Biochemist: How does a nanobody grip a site where charged side chains lie among aromatic and aliphatic ones? The target is the divalent-cation tolerance protein CutA from Chlamydiota.

Target: MSHKWPICVNKKGFVQIYWTCGSIGEAREIACYLVENHLVACANIIPNVESVYLWKEKLESGAEVKVIFKTREEKFEAVKETILQRCSYDVPEILQVPITDGHQPYLDWVASQMPKP

Starting nanobody: QVQLQESGGGLVQAGGSLRLSCAASGTDISLSRMGWYRQAPGKERELVASININGITKYADSVKGRFTISRDNAKNTVYLQMNSLKPEDTAVYYCAVLEARGGHSDKYDTYWGQGTQVTVSS

The predicted pose of the binder on its target:
């Protein structure tokens, strides 16, 4: 019996969106806007994230704020555009991570926060 | 080494138009915020227009509707189209490249051109 591992692509489901920014004030302002305009169901704001990276071969570090949104996959582009219009970084981290499974009543709640147009 | 070469300045009558160009070398402008600044005699250098990596533009109130910033990434060049010029637009115009310091900072390494004179006569 041949065995193939399926590749799960959730193009119409729910996603997490990871966003990193430089201040808690910016994180709060943009997250509140996105929730109030029904672009995301909710946001987790994680302050005091220490980032380590290289810039022109020099090791740098800094304090950042990570925000995790839960929303529908089709909202990703609108969320990304909103962040790009409002954030202070020119090259912010904005990543889409598909939610392949979850507690169904929670996913139903996520859906309920974004009425269909 | 980042180098910026402005061109297109000159003398023009009020109501006229000029197009400034800024050719960059030693950097990829598609990865940077680009700006036009101006400095009139006895005044501080001020932002005229900027365009960020995502194409979002910003203008000084005094030039909105008259000036347009654009870029051609293939030619590594940024432009400032100046229409309906007024004598108060007379200044040295400077091109700037603002290199973002990566995806974890709102700081920039700023590089300036030598400037080009724009003189608007009444």
């Amino acid at each position: 019996m041949s065995h193939k591992w399926p590749i799960c692509v959730n193009k119409k489901g729910f996603v997490q969106i990871y966003w990193t920014c430089g201040s808690i004030g910016e994180a709060r302002e943009i997250a509140c806007y996105l929730v109030e305009n029904h672009l995301v169901a909710c946001a987790n704001i994680i302050p005091n994230v220490e980032s380590v990276y290289l810039w022109k071969e020099k090791l740098e570090s800094g304090a950042e704020v990570k925000v995790i949104f839960k929303t529908r996959e089709e909202k990703f582009e609108a969320v990304k555009e909103t962040i790009l219009q409002r954030c202070s970084y020119d090259v912010p981290e904005i990543l889409q991570v598909p939610i392949t499974d979850g507690h169904q009543p929670y996913l139903d709640w996520v859906a309920s926060q974004m009425p269909k147009p | 080494q980042v180098q910026l070469q402005e061109s297109g300045g000159g003398l023009v009558q009020a109501g006229g138009s000029l197009r400034l160009s800024c050719a960059a070398s030693g950097t990829d402008i598609s990865l940077s915020r680009m700006g036009w600044y101006r400095q009139a005699p006895g005044k501080e250098r001020e932002l005229v227009a900027s365009i960020n990596i995502n194409g979002i533009t910003k203008y000084a109130d005094s030039v909105k509707g008259r000036f347009t910033i654009s870029r051609d990434n293939a030619k590594n060049t940024v432009y400032l189209q100046m229409n309906s010029l007024k004598p108060e637009d007379t200044a040295v115009y400077y091109c700037a490249v603002l290199e973002a310091r990566g995806g974890h900072s709102d700081k920039y390494d700023t590089y300036w051109g030598q400037g080009t004179q724009v003189t608007v006569s009444s």

Structural biologist: It has to satisfy the charges while covering the greasy surfaces. All structures and binding effects here are computed, and none has been checked by experiment. Numbering runs sequentially along each chain, with no antibody scheme.

Biochemist: Each variant is compared with the parent sequence, the best so far. What does the nanobody swap I56V do?

Structural biologist: It gives a better predicted binder and is carried forward. In CDR2, valine rests against the target's helical Q85 just as isoleucine does, so the contacts leave the gain unexplained.

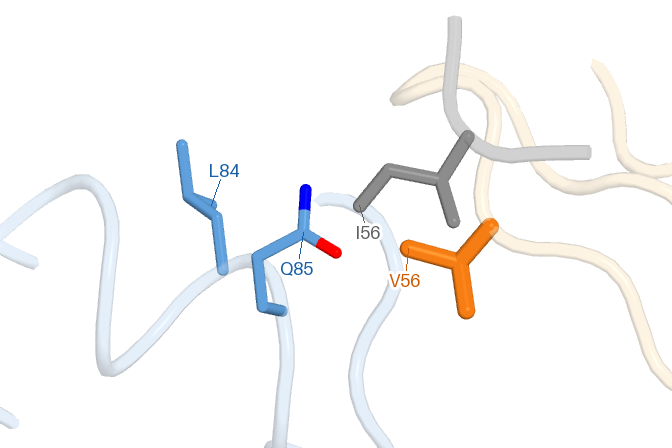
I56V near target L84 and Q85, with the old side chain gray, the new one orange and target residues blue. Each close-up shows one of several predicted models, with close polar atoms joined by dashes; some don't hold up in repeat predictions, and the text doesn't count them.

Biochemist: And I53T with S105L?

Structural biologist: Computed binding goes down. In the parent, CDR2's I53 lies against target D90, and CDR3's S105 grazes target Y53 and Y89. The variant cannot be placed reliably, so its contacts are unknown.

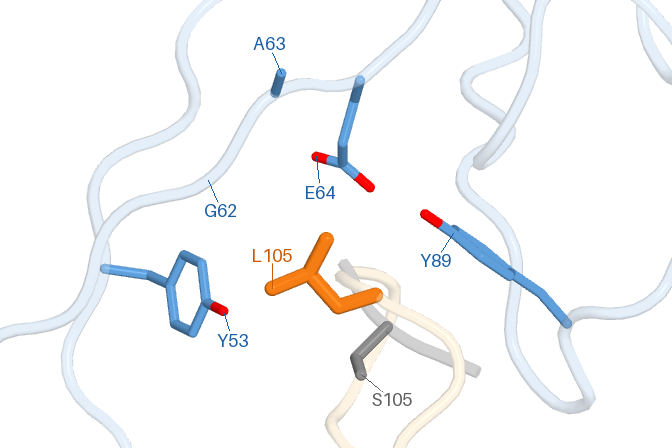
S105L with target Y53, G62, A63, E64 and Y89.

Biochemist: What about Y108R, in CDR3?

Structural biologist: It comes out behind in the prediction. Tyrosine hydrogen-bonds to target D90; arginine makes a salt bridge there and bonds to the target's S88 backbone. Nanobody A100 gains contact with D90, but N54 loses its bond to that residue's backbone. Pairing the charges apparently isn't enough.

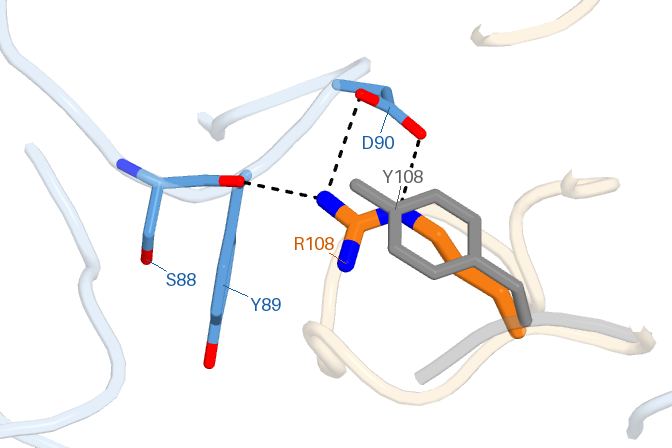
Y108R beside target S88, Y89 and D90.

Biochemist: How does E99W fare?

Structural biologist: The modelled interaction gets weaker. This CDR3 glutamate forms a salt bridge with target K56, whereas tryptophan finds no lasting partner. Nanobody I53 and Y108 also lose contacts with target D90, suggesting that the disturbance spreads.

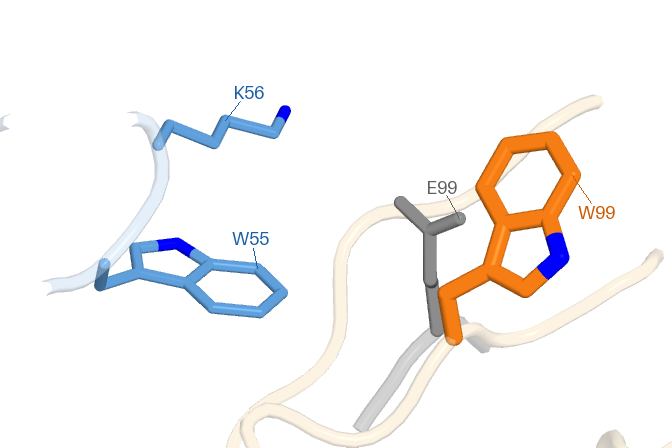
E99W near target W55 and K56.

Biochemist: And S105D?

Structural biologist: Computed binding is about level, so the parent stays. Aspartate, like serine, only brushes target Y53 and Y89, though nanobody H104 loses touch with target S51. The added charge seems to find little to do.

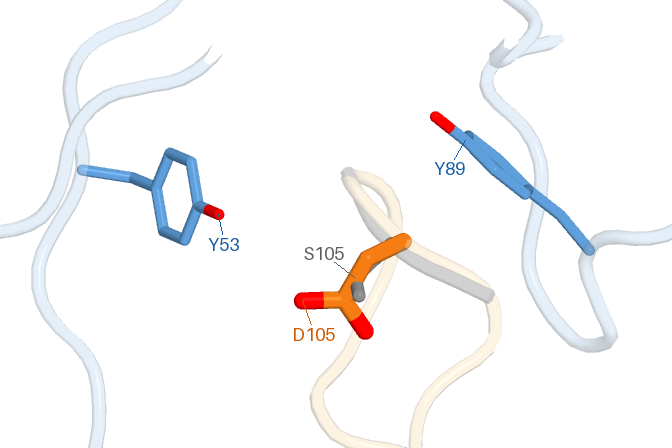
S105D beside target Y53 and Y89.

Biochemist: What happens with R33P and S105N?

Structural biologist: That is a far poorer predicted binder. Proline cannot reproduce the salt bridge from CDR1's R33 to target D90, a plausible cause given how lightly S105 touches the target. But the swaps come together, and the variant's placement is too uncertain to read.

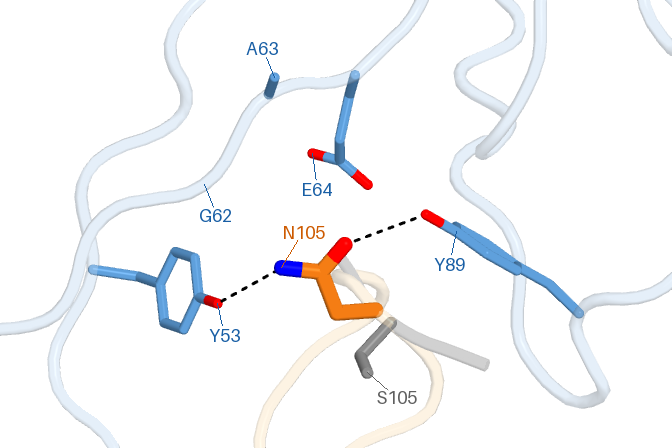
S105N with target Y53, G62, A63, E64 and Y89.

Biochemist: And I53L with S105T?

Structural biologist: This variant is superior by the score and becomes the parent sequence. Leucine keeps isoleucine's contact with target D90 and also reaches V91, while threonine stays as peripheral as serine. Nanobody N52 gains a hydrogen bond to target D90, and the N54 backbone one to target Q85, although the E99 and R101 salt bridges to target K56 and E60 disappear. A closer CDR2 fit may explain the gain, but neither swap is isolated.

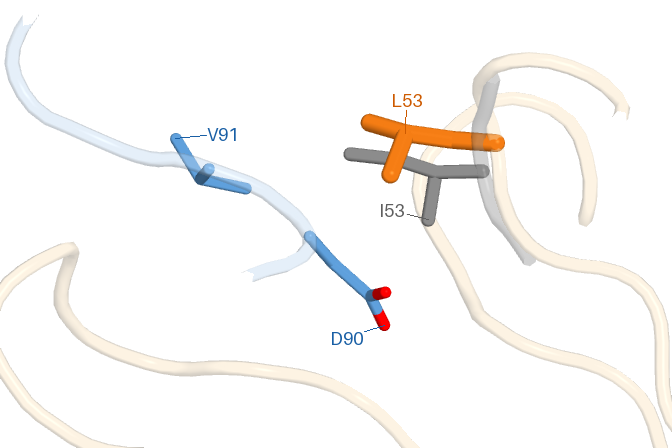
I53L beside target D90 and V91.

Biochemist: What of N54G with R101W?

Structural biologist: Computed binding goes down sharply. In the parent, CDR2's N54 touches target L84 and bonds to Q85 and the D90 backbone, while CDR3's R101 leans on target W55. Glycine removes the amide side chain and tryptophan the charge. With no trustworthy arrangement for the variant, either could be responsible.

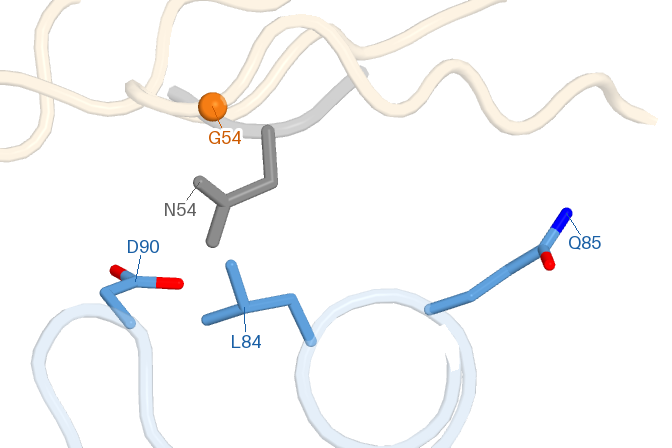
N54G near target L84, Q85 and D90.

Biochemist: And D28I with A100P?

Structural biologist: The modelled interaction gets stronger, and both swaps are kept. Position 28 in CDR1 makes no persistent contact before or after. In CDR3, proline settles against target V91, where alanine had no steady partner. The E99 and R101 salt bridges return as nanobody K107 leaves target W55 and E60, and N54 loses its bond to target Q85. Proline may brace the loop, though D28I could also contribute.

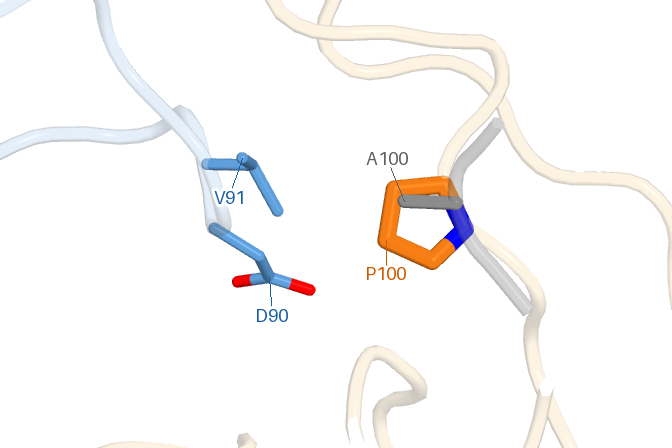
A100P beside target D90 and V91.

Biochemist: What does D106Y do?

Structural biologist: It comes out far behind in the prediction. Both side chains at this CDR3 position lie against target Y89, so the contacts don't explain the drop.

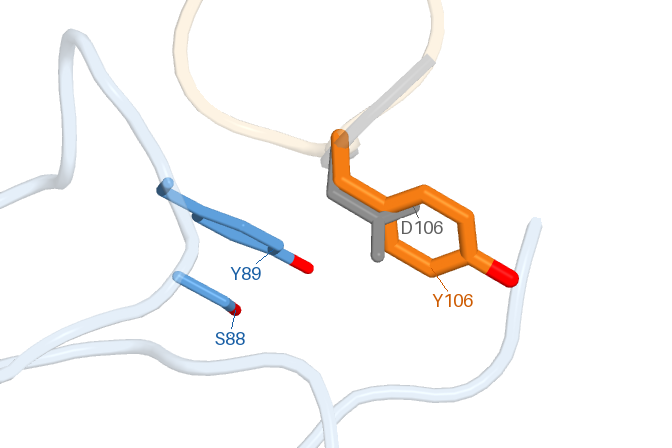
D106Y near target S88 and Y89.

Biochemist: And D106E with Y108W?

Structural biologist: The pair is markedly inferior by the score. Glutamate keeps the contact with target Y89 and adds a hydrogen bond to target S88. Tryptophan, however, holds nothing steadily, giving up tyrosine's bond and packing with target D90. That loss may outweigh the new bond.

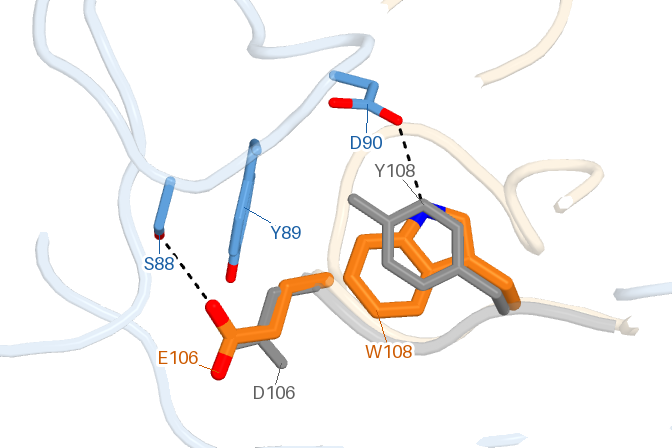
D106E and Y108W with target S88, Y89 and D90.

Biochemist: How about E99Q with G102D?

Structural biologist: The modelled interaction gets much weaker. Glutamine loses the salt bridge to target K56 and now only skims W55. Position 102 trades a faint contact with target W55 for one with V91. Nanobody Y111 also lets go of target K56, and P100 of V91. As with E99W, the missing charge is a suspect, though the new aspartate may matter too.

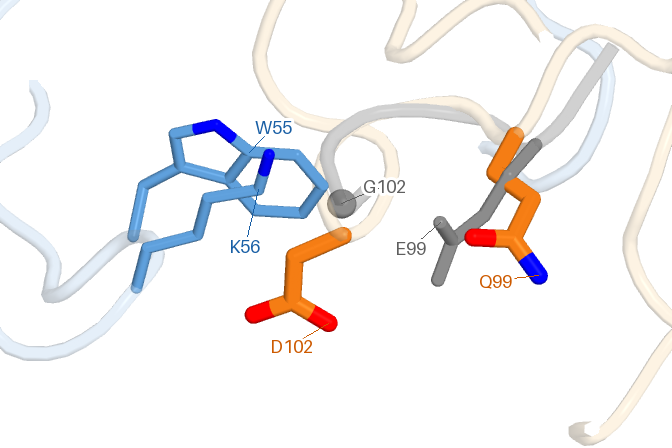
E99Q and G102D with target W55 and K56.

Biochemist: What does Y108R do in the current parent?

Structural biologist: It makes a much poorer predicted binder. Arginine again pairs with target D90 and bonds to the S88 backbone, but tyrosine's packing against D90 goes, as does nanobody N52's hold on it. Tyrosine may fit better among the groups surrounding that aspartate.

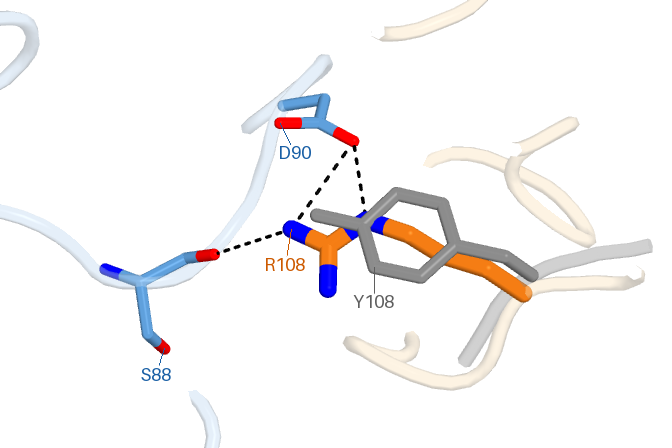
Y108R beside target S88 and D90.

Biochemist: And L31S with G103S?

Structural biologist: Computed binding goes down steeply. CDR1 loses leucine's light touch on target V91. In CDR3, serine bonds to the V91 backbone where glycine skirts several target residues, but the E99 and R101 salt bridges vanish. Perhaps the loop needs glycine's flexibility, though the swaps aren't separated.

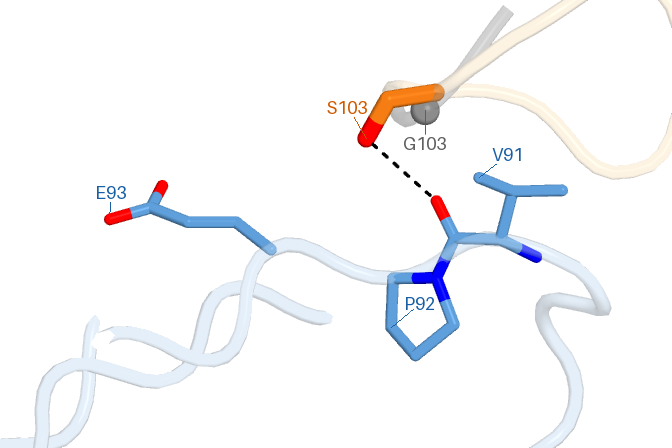
G103S near target V91, P92 and E93.

Biochemist: What about H104N with Y108N?

Structural biologist: This variant comes out a long way behind in the prediction, with no dependable placement. The parent's H104 nestles against target S51, Y53 and E64, bonding to E64 and, through its backbone, to Y89. Y108 holds target D90. Asparagine can hydrogen-bond, but probably cannot fill either ring's space.

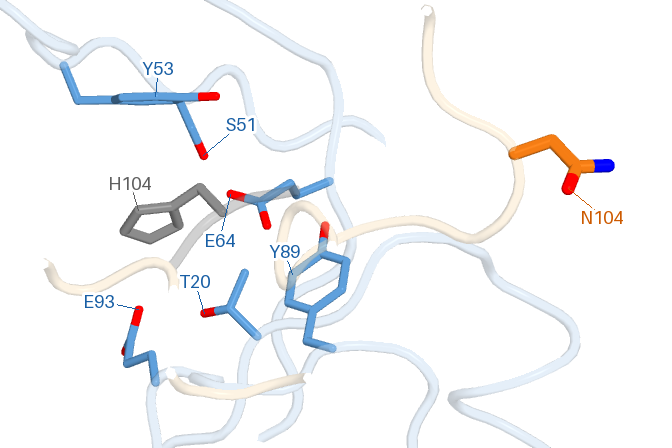
H104N, with the variant overlaid on the earlier design's pose, among target T20, S51, Y53, E64, Y89 and E93.

Biochemist: And G102T with Y108R?

Structural biologist: It is greatly inferior by the score. Threonine meets target V91 where glycine brushes W55, and arginine abandons target D90, merely grazing W55. Nanobody R101 gains backbone bonds to target D90 and V91 but leaves W55 and E60. CDR3 appears to rearrange, and since Y108R loses ground alone, threonine's share is unclear.

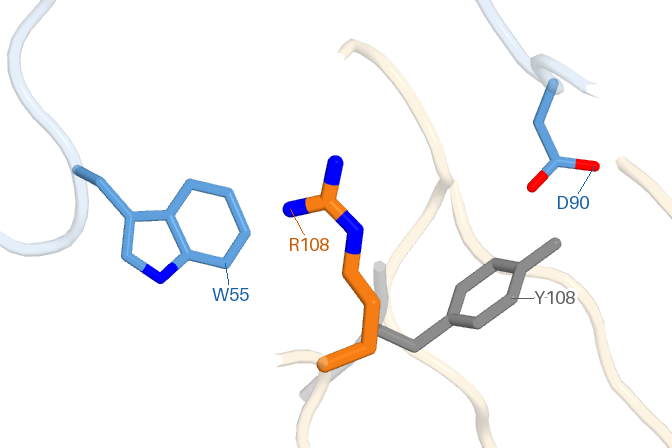
Y108R with target W55 and D90.

Biochemist: Which design leads overall?

Structural biologist: The one carrying D28I, I53L, I56V, A100P and S105T. It is a far better predicted binder than the start, with moderate confidence in its modelled interface.

Final nanobody: QVQLQESGGGLVQAGGSLRLSCAASGTIISLSRMGWYRQAPGKERELVASINLNGVTKYADSVKGRFTISRDNAKNTVYLQMNSLKPEDTAVYYCAVLEPRGGHTDKYDTYWGQGTQVTVSS

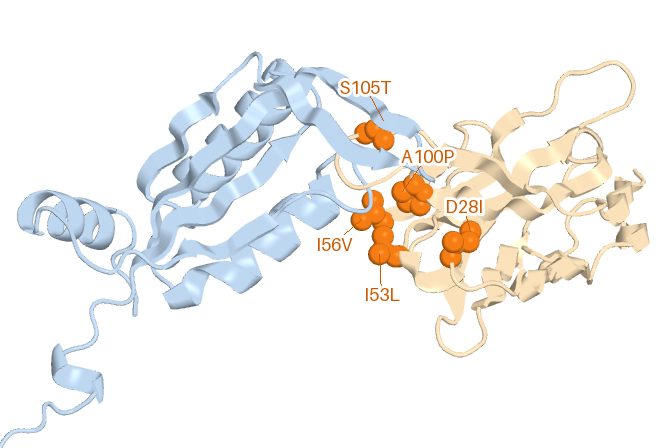
The final complex, with the target pale blue, the nanobody pale orange and side chains differing from the start as orange spheres.

Biochemist: So what does this target want?

Structural biologist: The predictions favor surrounding target D90 with a positive charge from nanobody R33, an amide from N52 and the ring and hydroxyl of Y108. Target K56 takes the acidic E99 and D109, plus a hydrogen bond from Y111. R101 spans target W55 and E60, and H104 fits against target Y53 and E64.

Compact nonpolar side chains appear to suit the rest: nanobody L53 and P100 against target V91, and V56 against target Q85, with N54 beside target L84. Several of these preferences rest on paired swaps or on contacts alone.

The predictions argue against removing the charge at nanobody position 99, putting tyrosine at 106 or replacing Y108, and more tentatively against enlarging G102 or G103. A new hydrogen bond or salt bridge is a poor bargain in these models when it displaces existing contacts.